Scientist: The target is a carboxylic ester hydrolase from leotiomyceta.

Target sequence: MPSSLMLSLAFWASGALAQQSVWGQCGGIGWNGPTSCASGSCCVTQNPWYSQCLPGNSCGGGGSGPASTSTRTTAAQITTTTTTTVATPSSPVPAGSLQQVSNFGTNPTSIQMFIYVPVKVAQNPAIIVALHPCGGSAQQFYGSMKLSSYADSNGFIVIYPQTTQYSNCWDVNNPGSLTHGGSGDATGIISMINFTLSKFNGNKDKVFVMGASSGAMMTNVMVGSYPDVFEAGASYSGVAFACLAGSTTPPTPMGSNQTCAQGLQHTPEQWAAYVRNAYPGYSGKRPRMQVIHGLADTLVRPQCGYEQLKQWSAVLGLTNTNNGTNPAAGSQYNQINYGDGSKLVGYFGQGVGHYAPPNEPVMLKFFGLI

Starting minibinder: DEMEEIRAEFLEIVNAFSEMDGLFTEEAHKKMLKFIKEFNKEAKKGNAKKAKELVEEMKSALL

In silico complex, binder last:
């Protein structure tokens, strides 16, 4: 008899069923502790990741507290693209799937380049830079949006930069990125654009940038530091250019007297000065901006959306003209127009949290790509 | 009272994470689970100072 069979049967032990104290976790993804709550409390599902014992005498929906059925998106999603080959400046970049590129130029912070080239690429393609949030990746951002499907239909190229420092957060606090011609993550992103323009005969007048959370903050950095490169940007749940300047890590956690993510306010003149100081003496055309923010965002407060509009309106010399709705943006979004709305527009979503869903048609129309 | 505010901030962060549409890496998921575990530990002890430090660290990791 193999001794291994005896070992597999010898040690079945049930953990004792214990009641969780009030305020303690009683459920959620990855939870293997108590799911019953002490008398006088009920297990309340807050989200798929966390259930908590709360004071109460009526326990609905089964007081054991496993994660409730949610119609929300799961915490993990299957990406549709798993094949990545590394390309170099001298080698082909395969079309129709996400590809890694190495040696794309000056890259002082060692960020990574990923690119999607559609099979039917345009003769002089437009370029969109898509910047992932903290904790994300190029692969995950590529898979979470329909931007590559729109690239297939419209012939533009999408660059997916990837940072690996500070839990995959962009260096939006770094003077090197906040300065034209500096030495931060922004420098590597510009190198990726220049590589792509050269490799594919890209349209230098149709370069765009978009991102979510940290990537939206970096969108503002790129537009502010490189106004000569970008035609327009779209910021999903970001903060104004230089809001995190002087912080030691990106993004800055909420601390005493450092409240960028809580809605740090400056005058229009102060906000514009930060942008103009990124590239002293620049007198050319400034990029257009679309600002998207959820009114239920508790991580980056909605005031940060209004502060971005304040900053860009001062930089662009525009005033708020009308507010309204756009049916394509969704009925929950209020629209804030500056000038005729073609150069600066805000969308603020009632009941929308920190991770506002991407709206590629509305963004691409603003870019003039559809 | 102080711990109630910290628990509310903790929940805001976990809610924001759960609203994700597959935007986080496996490493970020592991970090979130670790932070939930460490928060539970310090909150059970009533250690408001350490619990607040964990909340601030989690906010940084999710932006």
């Amino acid at each position: 008899m193999p001794s291994s069979l005896m070992l597999s049967l010898a040690f079945w032990a049930s953990g004792a069923l214990a009641q969780q104290s009030v305020w303690g976790q009683c459920g959620g993804i990855g939870w293997n502790g108590p799911t019953s709550c002490a008398s006088g409390s009920c297990c309340v599902t807050q989200n798929p990741w966390y259930s908590q014992c709360l004071p109460g005498n009526s326990c609905g929906g089964g007081g054991s507290g496993p994660a409730s059925t949610s119609t929300r998106t799961t915490a993990a999603q299957i990406t549709t693209t798993t094949t990545t080959t590394v390309a170099t400046p001298s080698s082909p970049v395969p079309a129709g799937s996400l590809q890694q590129v190495s040696n794309f130029g000056t890259n002082p912070t060692s960020i990574q380049m990923f690119i999607y080239v559609p099979v039917k690429v345009a003769q002089n393609p437009a370029i969109i830079v898509a910047l992932h949030p903290c904790g994300g990746s190029a692969q995950q951002f590529y898979g979470s949006m329909k931007l590559s499907s729109y690239a297939d239909s419209n012939g533009f190229i999408v660059i997916y930069p990837q940072t690996t420092q500070y839990s995959n957060c962009w260096d939006v606090n770094n003077p090197g990125s906040l300065t034209h011609g500096g030495s931060g993550d922004a420098t590597g992103i510009i190198s990726m654009i220049n590589f792509t323009l050269s490799k594919f005969n890209g349209n230098k007048d149709k370069v765009f940038v978009m991102g979510a959370s940290s990537g939206a903050m970096m969108t503002n950095v790129m537009v502010g530091s490189y106004p000569d490169v970008f035609e327009a940007g779209a910021s999903y749940s970001g903060v104004a250019f230089a809001c995190l300047a002087g912080s030691t890590t990106p993004p800055t956690p909420m601390g005493s007297n450092q409240t960028c993510a809580q809605g740090l306010q400056h005058t229009p003149e102060q906000w514009a000065a930060y942008v103009r100081n990124a590239y002293p003496g620049y007198s050319g055309k400034r990029p257009r901006m679309q600002v998207i923010h959820g009114l239920a965002d508790t991580l980056v407060r909605p005031q940060c959306g209004y502060e971005q509009l304040k900053q860009w309106s001062a930089v662009l010399g525009l005033t708020n003209t009308n507010n309204g709705t756009n049916p394509a943006a969704g009925s929950q979004y209020n629209q804030i127009n500056y000038g005729d709305g073609s150069k600066l527009v805000g969308y603020f979503g009632q009941g929308v949290g920190h991770y506002a869903p991407p709206n590629e048609p509305v963004m691409l129309k603003f870019f003039g790509l559809i | 009272d102080e711990m109630e505010e910290i628990r509310a901030e903790f929940l805001e962060i976990v809610n924001a994470f759960s609203e994700m549409d597959g935007l986080f890496t496996e490493e970020a998921h592991k970090k979130m689970l670790k932070f939930i575990k460490e928060f539970n530990k310090e909150a059970k002890k009533g250690n408001a100072k350490k619990a607040k430090e964990l909340v601030e660290e989690m906010k940084s990791a999710l932006l």

All structures and binding outcomes here are predictions, with no experimental measurements behind them.

The first round is F24L, at a binder loop residue touching target G135 and Y355. What happens?

Colleague: The modelled interaction gets stronger, making this the current lead. Leucine keeps G135 but gives up Y355. Binder E19 gains a hydrogen bond to Y355's backbone, and binder M20 moves to target H354. The smaller side chain may let its neighbours settle differently.

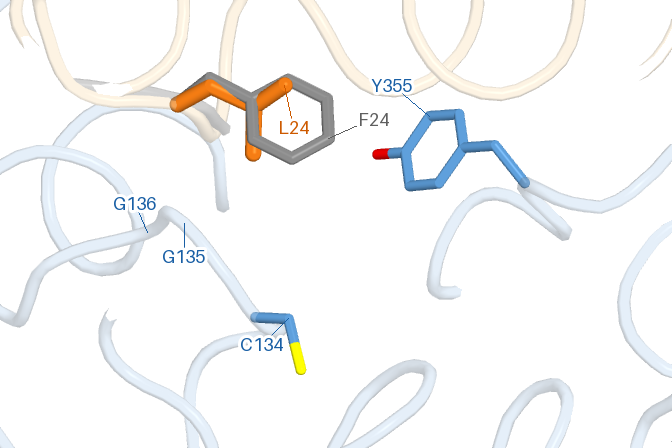
F24L beside target G135 and Y355, with the old side chain gray, the new one orange and target residues blue. In every panel, a dashed line is a polar contact in that particular model; the description keeps to bonds found in a majority of the models.

Scientist: What about A16I+G22F+S60I? Binder A16 touches target L299 and H354, while G22 grazes target Q140 and S144, and S60 grazes target T252.

Colleague: This is expected to enhance affinity greatly, and all three are kept. I16 retains alanine's partners, F22 rests against target S144 and Y355, and I60 meets target T252 and P253. Larger hydrophobic groups probably fill spare space, though no single mutation can take the credit.

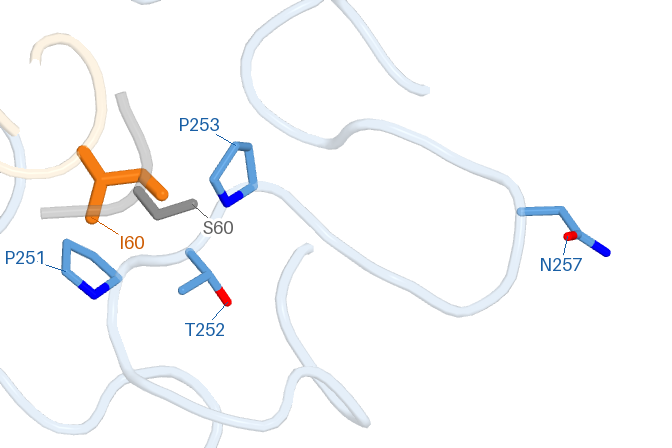
S60I with target P251, T252, P253 and N257.

Scientist: Next is R7H+E19M+A61G. Binder R7 lies against target W23 and hydrogen-bonds to its backbone. E19 only brushes target Y355, as A61 does target C134 and G135.

Colleague: That design is predicted to bind far more weakly, so the current lead stands. It cannot be placed reliably on the target. Losing arginine's reach or putting flexible glycine in a helix could contribute.

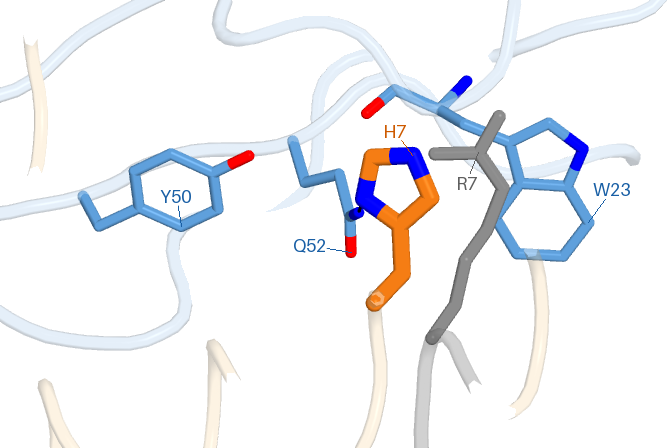
R7H with target W23, Y50 and Q52.

Scientist: And A28N, where the alanine in the binder's second helix sits against target G135?

Colleague: The modelled interaction gets much weaker, and the mutation is set aside. N28 finds no stable partner, while binder D21 loses its hydrogen bond to target W49 and binder T25 loses its side-chain bond to G135. In this background, the larger residue seems to disturb its surroundings.

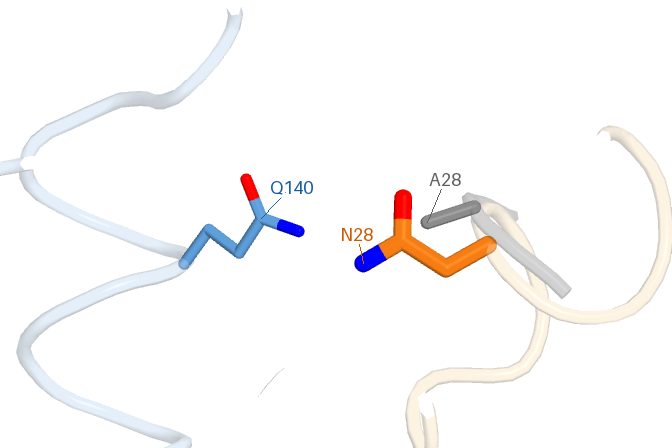
A28N with target Q140, the old binder overlaid on the new pose.

Scientist: How does D21A fare? That aspartate, in the first helix, hydrogen-bonds to target W49 and also touches target R72.

Colleague: It is expected to reduce affinity sharply and is not adopted. No dependable binding arrangement emerges. The aspartate's contacts may help position this particular sequence, but that is uncertain.

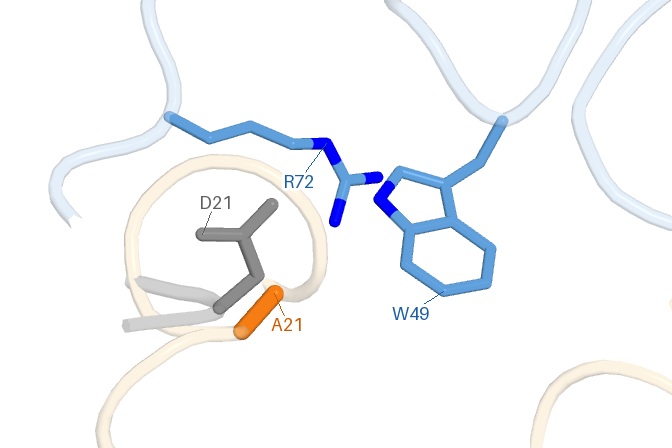
D21A with target W49 and R72.

Scientist: Then R7Q+L11W+D21E+N40D. On the target, the old R7 contacts W23, L11 contacts Q46 and Y50, D21 contacts W49 and R72, and N40 hydrogen-bonds to Q25.

Colleague: Predicted binding is about unchanged, so the current lead stays. The binder shifts, none of the new residues holds a steady contact, and binder F10, N15 and F17 lose theirs with target Y50, N47 and W49. The contacts don't explain why this costs so little.

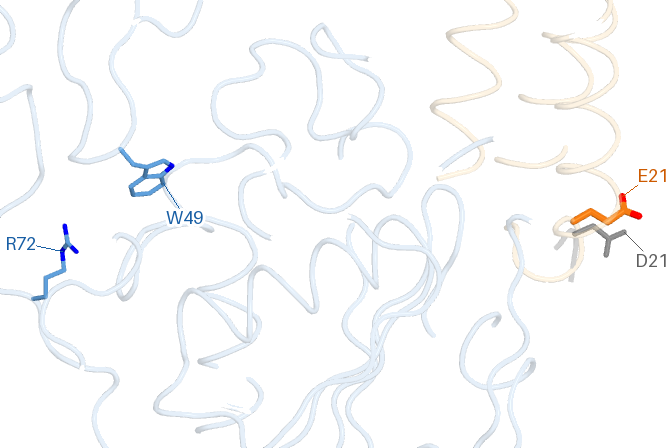
D21E with target W49 and R72.

Scientist: What does S18I do? The serine, also in the first helix, lies against target N47.

Colleague: The binder is predicted to bind more weakly, so serine remains. Isoleucine makes no lasting contact, and binder D21 comes away from target W49. A bulky, branched side chain may fit poorly beside the polar N47.

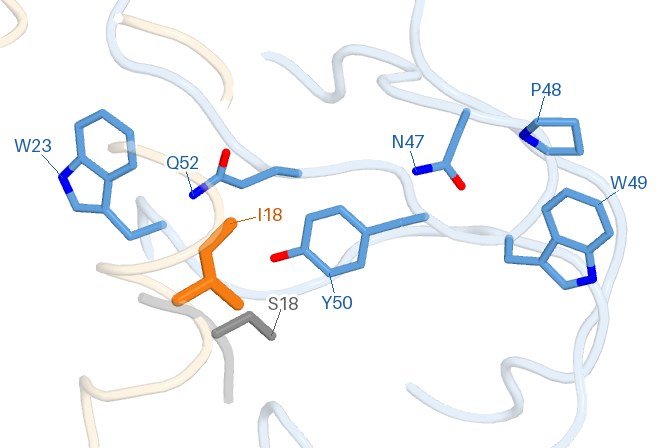
S18I with target N47, P48, W49 and Y50.

Scientist: And T25Q? This binder loop threonine touches target G136 and hydrogen-bonds to the backbone of target G135 through both backbone and side chain.

Colleague: Expected affinity falls steeply, and threonine stays. The variant has no trustworthy pose. Threonine's hydroxyl sits close to its own backbone, a geometry that the longer, more flexible glutamine probably cannot reproduce.

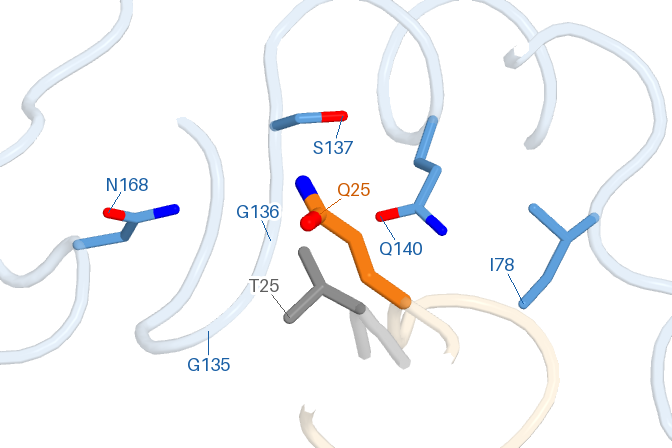
T25Q with target G135, G136, S137 and Q140.

Scientist: The next round is E12D+D21A+A28N+F35L. Binder E12 touches target T298, D21 engages target W49 and R72, A28 meets target G135, and F35 has no regular target partner.

Colleague: The modelled interaction gets stronger, and all four join the current lead. A21 still touches W49, and N28 now hydrogen-bonds to the G135 backbone, while binder T25 loses its side-chain bond there. D12 only skims T298, and L35 makes no steady contact.

D21A and A28N each fare badly alone, so their effects depend on context. Perhaps releasing the aspartate's hydrogen bond lets asparagine settle onto G135, but the other two mutations could matter as well.

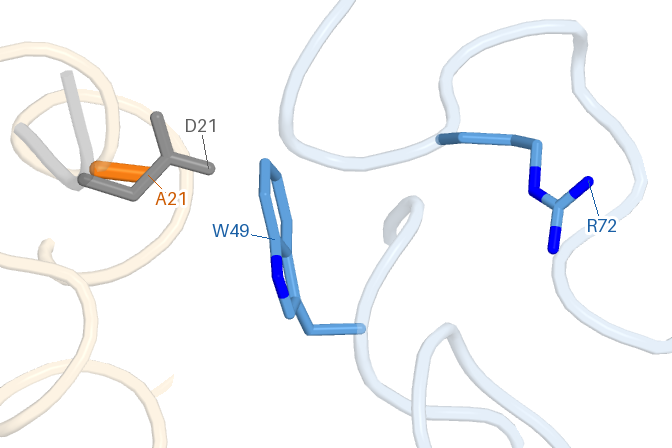
D21A beside target W49 and R72.

Scientist: What about H29R, in the second helix? The histidine only just reaches target W49.

Colleague: This variant is predicted to bind more tightly and becomes the current lead. Arginine lies against target W49 and A75, plausibly because its long chain and flat, charged tip suit an aromatic surface. Binder L33 also regains W49, while binder D12 and the L62 backbone gain hydrogen bonds to target T298 and H354, respectively.

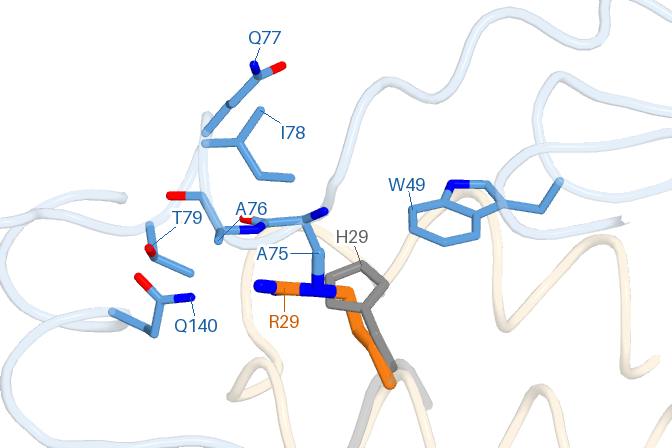
H29R with target W49, A75 and I78.

Scientist: And M20R? This first-helix methionine nestles among target P133, H354 and Y355.

Colleague: It is expected to reduce affinity, so methionine is retained. Arginine keeps P133 and hydrogen-bonds to the backbone of target C134, but leaves H354 and Y355. The new bond apparently cannot repay the lost packing against those rings.

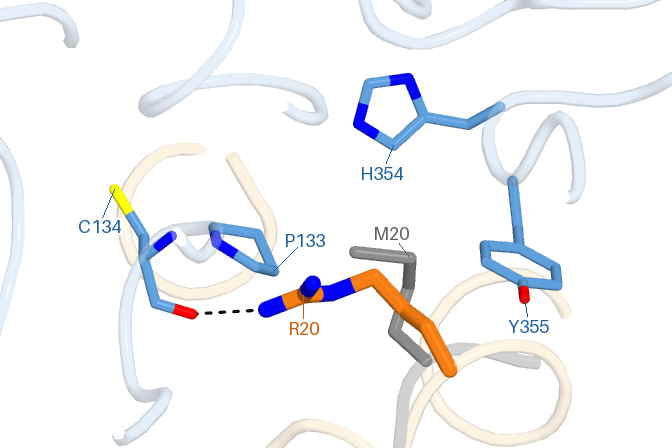
M20R with target P133, C134, H354 and Y355.

Scientist: Next comes F10L+D12Y+S18T, all in the first helix. F10 rests on target Y50, D12 hydrogen-bonds to target T298, and S18 touches target N47.

Colleague: The modelled interaction gets far weaker, and none is kept. L10 loses its hold, Y12 merely grazes T298, and T18 only brushes target R72. Binder L11, V14 and M20 lose contacts too. The helix seems to be unseated, though the responsible mutation can't be singled out.

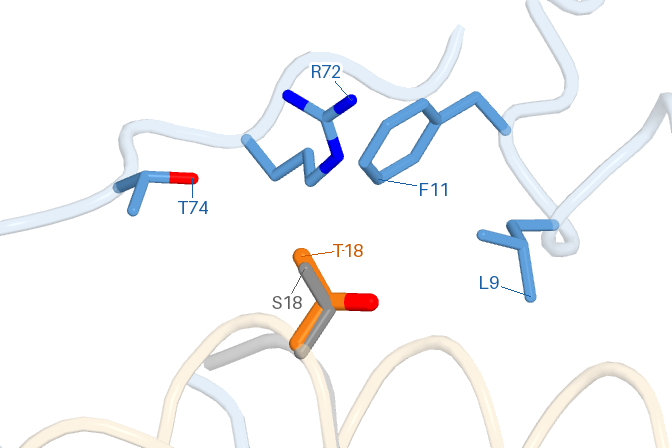
S18T with target L9, F11, R72 and T74, the old binder overlaid on the new pose.

Scientist: How about L63Y? The binder's terminal leucine touches target C134, P253 and L299, and its backbone hydrogen-bonds to target S213 and S214.

Colleague: Weaker binding is predicted, and leucine stays. Tyrosine preserves those bonds, adds a backbone bond to C134 and reaches target M217, M254, A261 and V300, while losing P253. The wider contacts don't explain the result, though crowding or a buried hydroxyl might.

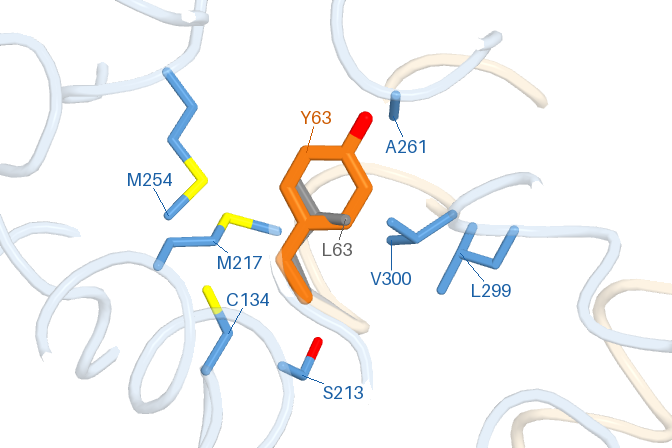
L63Y with target C134, S213, M217, M254 and L299.

Scientist: And L11W+K37R+K59A? Binder L11 contacts target Q46 and Y50, K37 has no consistent target contact, and K59 lies along target M254 and L299.

Colleague: The combination is expected to reduce affinity, leaving the current lead in place. Neither W11 nor R37 engages steadily, and A59 scarcely reaches L299. Hydrogen bonds from binder N15 and L62 to target N47 and H354 also disappear. Lost packing at positions 11 and 59 is a plausible cause.

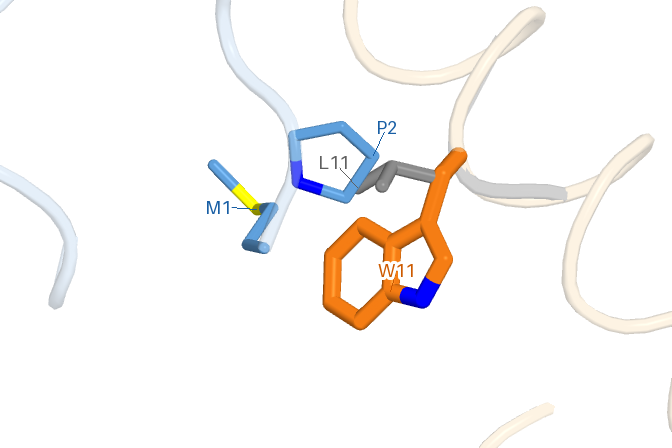
L11W with target M1 and P2, the old binder overlaid on the new pose.

Scientist: Which design comes out best overall?

Colleague: The one carrying E12D+A16I+D21A+G22F+F24L+A28N+H29R+F35L+S60I. It is predicted to bind far more tightly than the starting design, with a confidently modelled interface.

Final sequence: DEMEEIRAEFLDIVNIFSEMAFLLTEENRKKMLKLIKEFNKEAKKGNAKKAKELVEEMKIALL

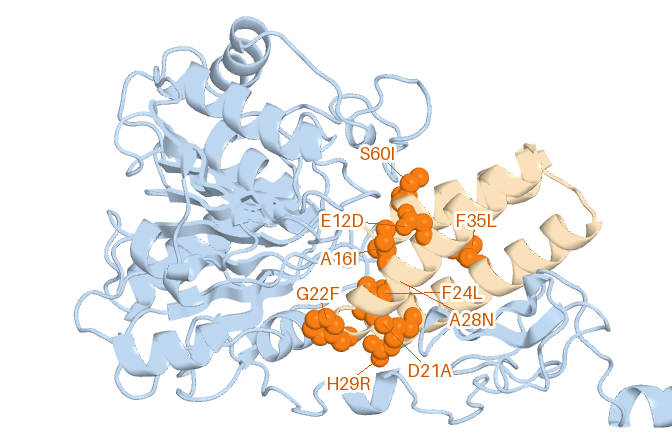
The final complex, with the target pale blue, the binder pale orange and side chains that differ from the start as orange spheres.

Scientist: So what does this target want from a binder?

Colleague: The predictions favor hydrophobic side chains around target P133, L299, H354 and Y355, supplied by binder I16, M20, F22 and L23. They also favor covering target Y50 with binder F10, L11, V14 and I36, and target W49 with binder F17, A21, L33 and the long R29.

Compact polar residues suit the polar spots: binder N15 and S18 at target N47, D12 at target T298, and T25 and N28 at the backbone of target G135, where binder position 24 does better with leucine than phenylalanine. At the binder's far end, K59 and I60 meet target M254 and T252, while L63 offers its backbone to target S213 and S214.

The predictions argue against isoleucine at binder position 18, arginine at 20, glutamine at 25 and tyrosine at 63. They also disfavor D21A or A28N alone, favoring them only in the combination with E12D and F35L.